# Editing a nanobody against a Celeribacter polymer-forming protein

The target was a polymer-forming protein from Celeribacter, possibly a single domain of it: MINLRRVMDEDRVFSESGSYDGLIARDAVVQEGVELRLQGVVGGNLVVKRGALVYLDATVGGAIRNEGGRILPVRVLEAPFLESA

The starting nanobody, numbered sequentially along the chain: EVQLVESGGGVVQPGGSLRLSCAASGSTFIILTSAWYRQAPGKQRELVALIFRLAGPVSADSVKGRFTISRVNAKDTVYLQMNSLRPEDTALYYCYMYITPGGDSNDYWGQGTLVTVSS

This is the structural model for those sequences.
């Protein structure tokens, strides 16, 4: 069950390192220096501040705006060298 | 400016069906998140169903299997198909959209459409 009252009324701001696997109806902001594994869905924009590190495993509906951080995709579709076929 | 126009509400017997519509109109925009909320007298507004631009629909447990949100992108319109209606579904239903015109995004709410389910 999604608690959309908290997500739909406000952007989600990540001020602490950790992980998140939920549904964000609006924007997500990863604050300066925060390390985040982000799963689930961001309906709006993903904003990554200076020095932040995001392991991105979420669907982002809006834009991804990198403002001096680092975003690492960890999905299988970005897997290393294709030796099998 | 973006405006939301809701339609489809009315009076229906228990077990009946209704389809709500919500069309967004205005300048060029992208709809990021769409949802239907409802509010019955004396109760808090609650989420009924939600759909993202790039992710599939989610319905609240109280209506799962009976209500389905859908979207037709060519019409900038979102729908709520309401089946097997019960008296407890009586409420004012609100359309919500999170929309970007190419810059900052904003919330938009419809004025509400009344659904009355009475035996």
């Amino acid at each position: 069950m999604i608690n959309l009252r908290r997500v739909m009324d406000e952007d989600r701001v990540f001020s602490e390192s950790g992980s998140y696997d939920g549904l964000i109806a609006r924007d997500a902001v990863v604050q300066e220096g925060v390390e985040l594994r982000l799963q689930g869905v961001v309906g709006g924009n993903l904003v990554v501040k200076r020095g932040a590190l995001v392991y991105l495993d979420a669907t982002v509906g809006g834009a991804i705006r990198n403002e001096g951080g680092r975003i690492l995709p960890v999905r299988v579709l970005e897997a290393p060298f294709l030796e099998s076929a | 400016e973006v405006q939301l126009v809701e339609s489809g509400g009315g009076v229906v017997q228990p077990g009946g069906s209704l389809r709500l519509s919500c069309a967004a109109s205005g300048s060029t925009f992208i709809i990021l998140t769409s949802a239907w909320y409802r509010q019955a007298p004396g109760k808090q507004r609650e989420l009924v169903a939600l759909i993202f631009r790039l992710a599939g629909p989610v319905s609240a447990d109280s209506v799962k299997g009976r209500f389905t949100i859908s979207r037709v992108n060519a019409k900038d319109t979102v729908y709520l198909q309401m089946n097997s209606l019960r008296p407890e579904d009586t409420a004012l239903y609100y359309c919500y959209m999170y929309i970007t015109p190419g810059g900052d995004s904003n919330d938009y709410w419809g004025q509400g459409t009344l659904v009355t389910v009475s035996s």

Every structure and every effect on binding described here came from computation, not experiment.

## The CDR2 and CDR3 loops

The first candidate combined R to P at position 53 with Y to R at position 98. The predicted verdict was a greatly impaired binder, with no reliable pose. The binder's R53 had hydrogen-bonded to the backbone of target G61, while its Y98 had rested against target R26, D27 and G44 and hydrogen-bonded to D27. Proline cannot donate a hydrogen bond, and arginine might be repelled by R26, so either edit could have been responsible.

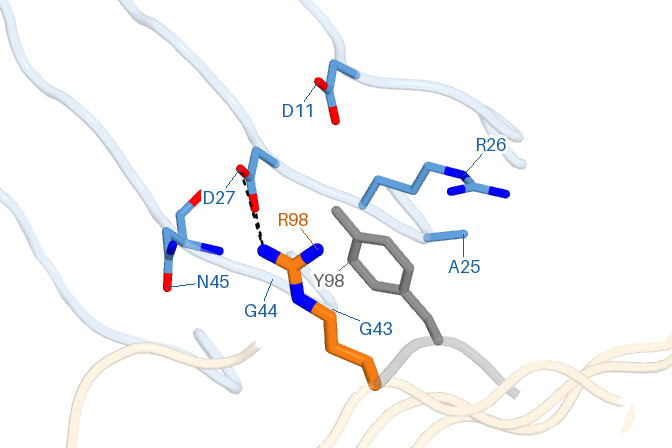
Y to R at binder position 98 near target R26, D27 and G44, with the old side chain in gray, the new one in orange and target residues in blue. Here and below, any dashes link polar atoms that lie close in one sampled model; the description keeps to bonds found in a majority of the models.

As for T to R at position 100 with S to N at position 105, the binder was predicted to bind better. In CDR3, T100 had lacked a steady partner and S105 had only grazed target N45. Now R100 lay against target F81 and formed a salt bridge with E83, while N105 hydrogen-bonded to target D27 and N45. Binder I30 and R53 also reached F81, and R53 bonded to the backbone of target A79. This candidate became the incumbent.

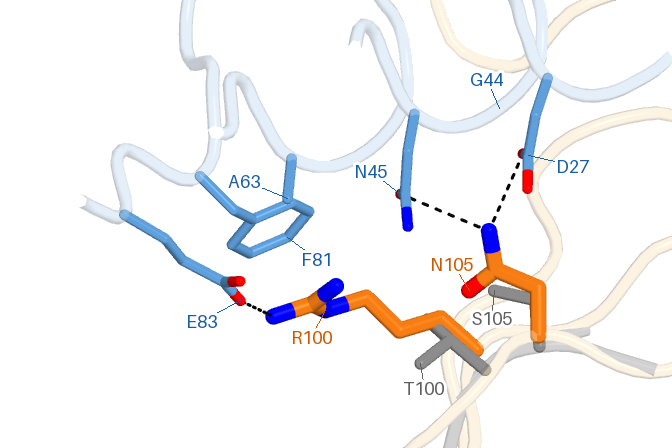
T to R at position 100 and S to N at position 105 near target D27, N45, F81 and E83, with the old binder laid onto the new pose.

For the variant with F to H at position 52, predicted binding strength shrank sharply. The binder's F52, in CDR2, had covered a nonpolar patch formed by target L23, I24, V41 and G43. Histidine gave no dependable pose, probably because its smaller, polar ring suited that surface poorly.

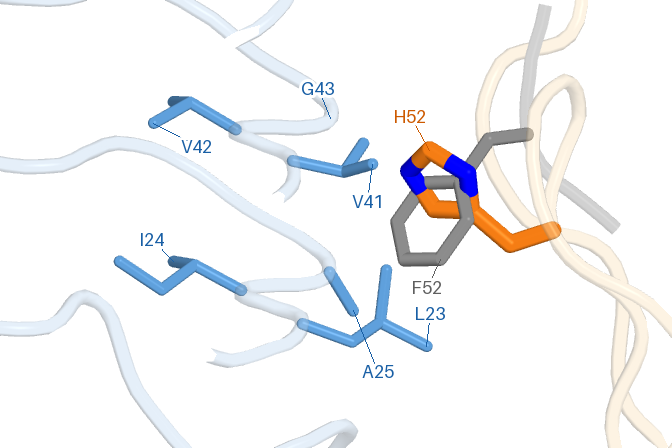
F to H at position 52 beside target L23, I24, V41 and G43.

Modelled binding deteriorated after N to T at position 105. Threonine only brushed target N45, giving up the hydrogen bonds to it and to D27, and the contacts of binder I30 and R53 with target F81 and A79 disappeared. The shorter, branched side chain apparently could not span what asparagine's amide had.

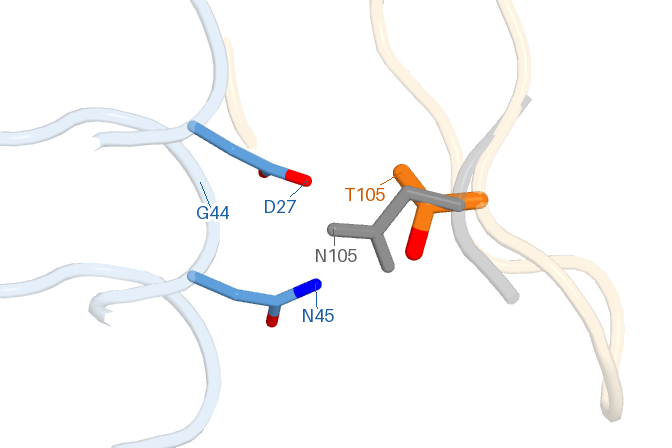
N to T at position 105 near target D27, G44 and N45.

Our calculations indicated that I to A at position 30 with F to Y at position 52 was roughly neutral toward complex formation. In CDR1, A30 still touched target F81. Y52 covered the same patch as phenylalanine and added a hydrogen bond to the backbone of target I24. Keeping the six-membered aromatic ring seemed sufficient, but the pair offered no clear gain and the incumbent stayed.

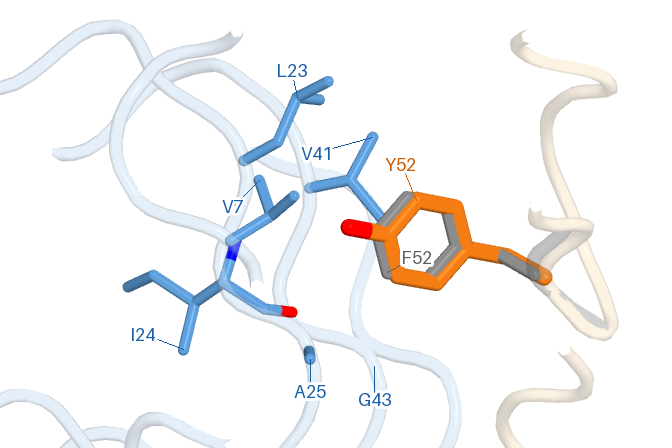
F to Y at position 52 among target L23, I24, V41 and G43.

## CDR3 and the surface around target D27

The next candidate carried R to S at position 100, and the computed verdict was an equivalent binder. Serine gave up the contacts with target F81 and E83, and binder I30, L32 and R53 each lost a contact too. That this mattered so little suggested that N105 had supplied most of the earlier gain. The incumbent kept R100.

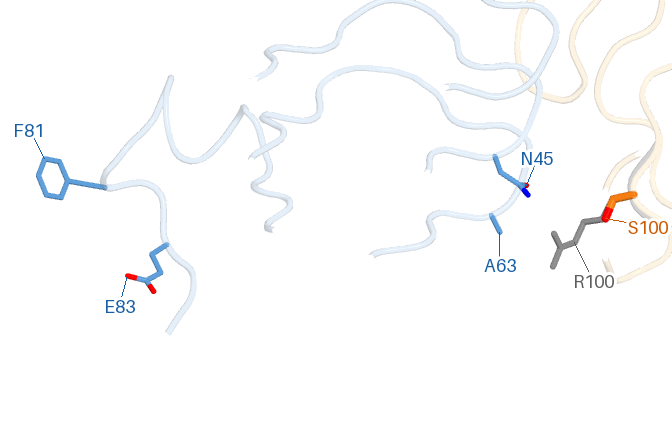
R to S at position 100, with target N45, A63, F81 and E83.

With Y to G at position 98, the binder ended up binding far worse in the model. Glycine replaced neither the ring's packing against target R26, D27 and G44 nor the hydrogen bond to D27, and binder F52 slipped off target I24. Because this edit came alone, it marked the tyrosine as a likely anchor, although glycine's flexibility may have added to the cost.

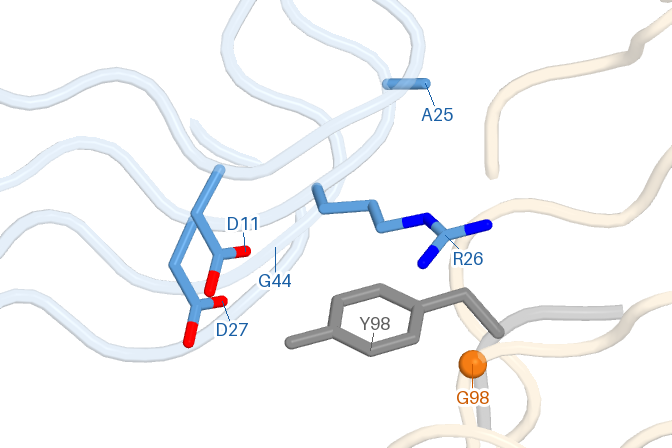
Y to G at position 98 near target R26, D27 and G44.

For the candidate with G to L at position 56 and N to S at position 105, expected binding strength fell. The binder's G56 had skimmed target I2, and leucine found no lasting partner. S105 bonded to target N45 but not D27. That echoed the threonine result, though the leucine might have contributed.

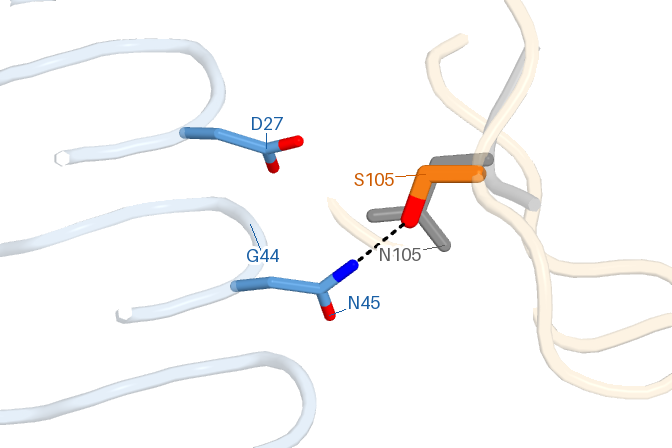
N to S at position 105 near target D27, G44 and N45.

## The loop contacts with target L23 and R26

Predicted binding deteriorated severely after F to E at position 52 with R to S at position 100. No credible pose emerged. Since serine at 100 had been tolerated alone, the likely cause was glutamate, which replaced the ring on the target's nonpolar L23 and V41 patch with a charge that is costly to bury.

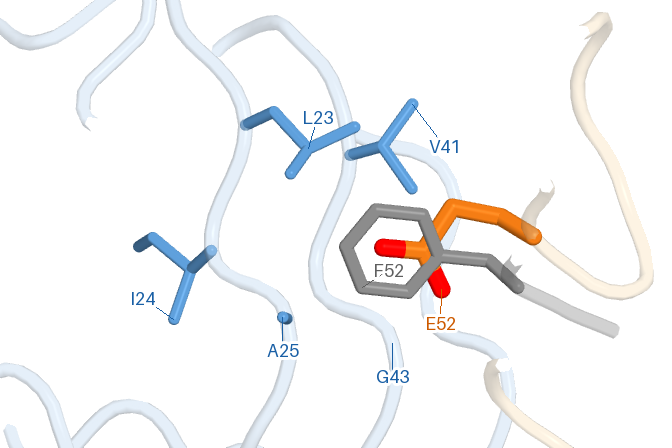
F to E at position 52 beside target L23, I24, V41 and G43.

The calculations indicated that N to L at position 105 with D to E at position 107 disfavored complex formation. Binder E107 preserved aspartate's salt bridge with target R26. L105 leaned on target G44 but could not hydrogen-bond to D27 or N45, although binder R100 picked up a bond to N45. Losing the amide was a plausible explanation, but the two edits were not separated.

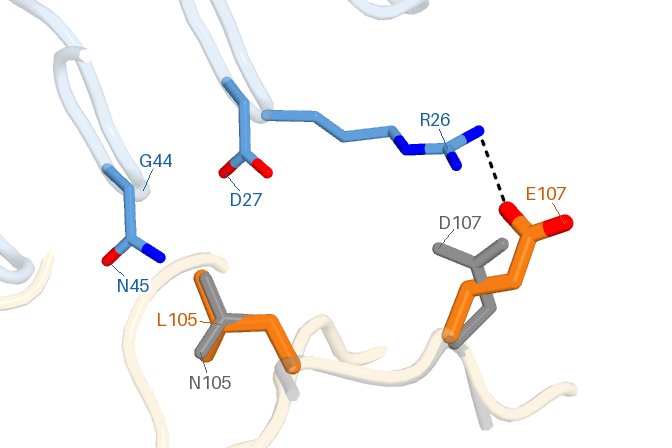
N to L at position 105 and D to E at position 107 near target R26, D27, G44 and N45.

## The edges of the interface

Another candidate paired S to Y at position 59 with P to G at position 101. The modelled verdict was an improved binder. S59, in CDR2, had been in marginal contact with target L4, but neither Y59 nor position 101 in CDR3, before or after, held a steady contact. Contacts with target I24, A79 and F81 were even lost elsewhere. The contacts did not explain the gain, and neither edit could be credited alone. Both entered the new incumbent.

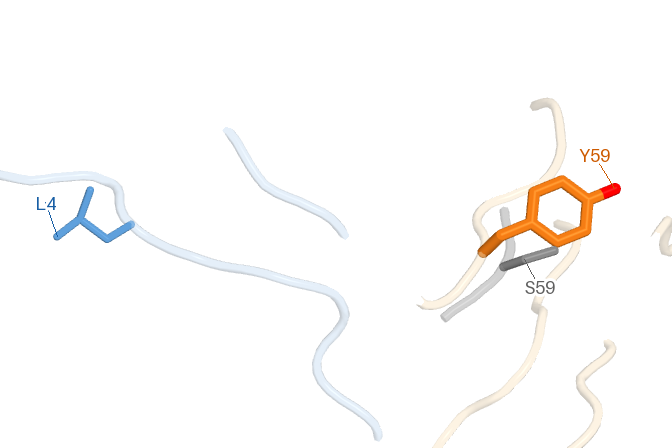
S to Y at position 59 near target L4.

As for V to L at position 58, the binder was expected to bind worse. Valine, in CDR2, had nestled against target V7 and L23, whereas leucine kept only V7. Binder L47 and L50 gained contact with target M8, suggesting that the longer side chain had shifted the local packing to a less favorable arrangement.

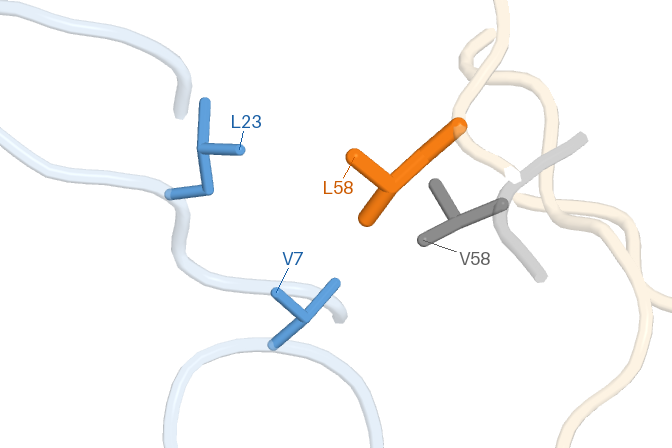
V to L at position 58 beside target V7 and L23.

## The aromatic positions and their neighbors

For the variant with Y to W at position 98 and D to N at position 107, computed binding strength dropped steeply. The model settled on no reliable pose. Tryptophan is bulkier than tyrosine and lacks the hydroxyl suited to target D27, while neutral asparagine cannot form a salt bridge with target R26. Either could have mattered.

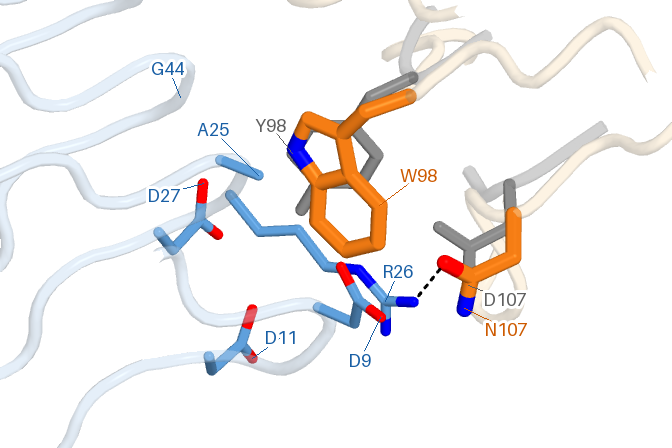
Y to W at position 98 and D to N at position 107 near target R26 and D27.

Predicted binding worsened greatly after Y to E at position 96 with Y to D at position 98. In CDR3, Y96 had barely reached target R26, and E96 made no steady contact. D98 replaced the ring and its hydrogen bond with a negative charge close to target D27. Lost packing and repulsion probably both hurt, though E96 may have shared the blame.

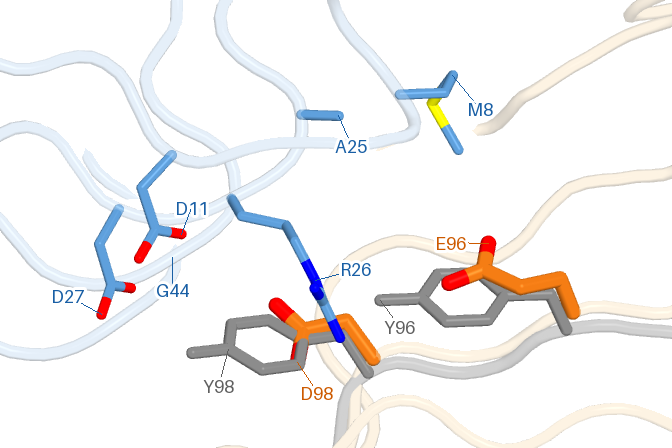
Y to D at position 98 and Y to E at position 96 near target D11, R26 and D27.

Our calculations indicated that F to V at position 52 strongly disfavored complex formation. Valine still touched target L23, V41 and G43, but binder L54 came away from target T59 and G61, and binder V58 from L23. New contacts, including a hydrogen bond from binder Y37 to target D9, did not compensate. Being nonpolar was apparently not enough, and the ring's breadth may have held CDR2 in place.

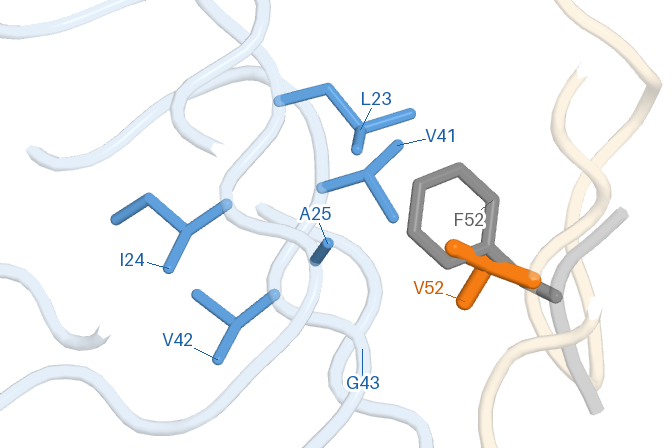
F to V at position 52 beside target L23, V41 and G43.

The next candidate carried Y to R at position 96, and the predicted verdict was an improved binder. Where tyrosine had only grazed target R26, arginine hydrogen-bonded to the backbone of target D9. Binder Y37 also bonded to D9, F52 regained target I24, and L47 moved from target V7 to L4. These gains seemed to outweigh the like charge of R26 nearby and binder V58's loss of target L23. This candidate became the incumbent.

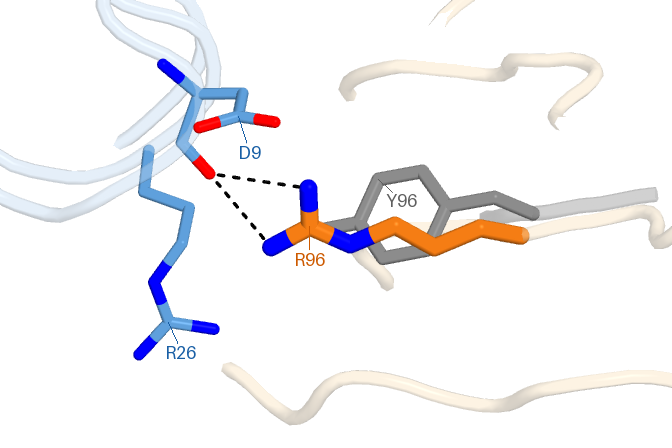
Y to R at position 96 near target D9 and R26.

## What this target wants

The best design carried Y to R at position 96, T to R at 100, S to N at 105, S to Y at 59 and P to G at 101. It had a confidently modelled interface and was predicted to bind far better than the start.

Its sequence: EVQLVESGGGVVQPGGSLRLSCAASGSTFIILTSAWYRQAPGKQRELVALIFRLAGPVYADSVKGRFTISRVNAKDTVYLQMNSLRPEDTALYYCRMYIRGGGDNNDYWGQGTLVTVSS

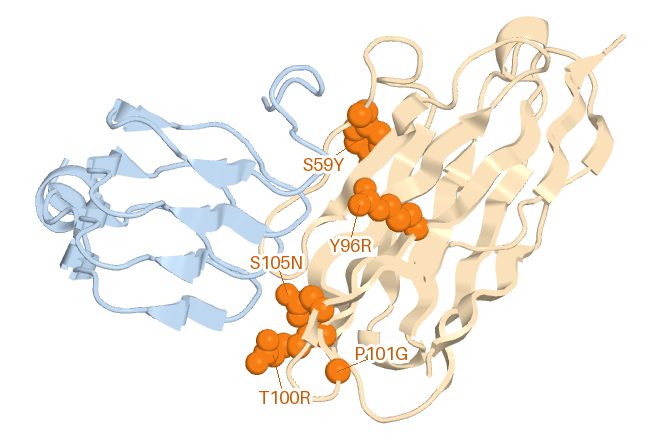
The whole final complex, with the target in pale blue, the binder in pale orange and side chains that differ from the start as orange spheres.

The predictions favored two aromatic anchors on the binder: phenylalanine, or perhaps tyrosine, at 52 over target L23, I24, V41 and G43, and tyrosine at 98 against target R26, D27 and G44. Around them, they favored asparagine at 105 to bond with target D27 and N45, arginine at 96 to reach the backbone of target D9, and compact valine at 58. An acidic side chain at 107 consistently paired with target R26, though it was never tested alone. Position 100 appeared tolerant, and its arginine ended up near the like-charged target R65. Y59 and G101 were favored only as a pair, for unclear reasons.

The predictions argued against small or strongly polar residues at 52, leucine at 58, and side chains at 105 that cannot bond to both partners. Every candidate that replaced Y98 was predicted to bind far worse, making it a residue to keep.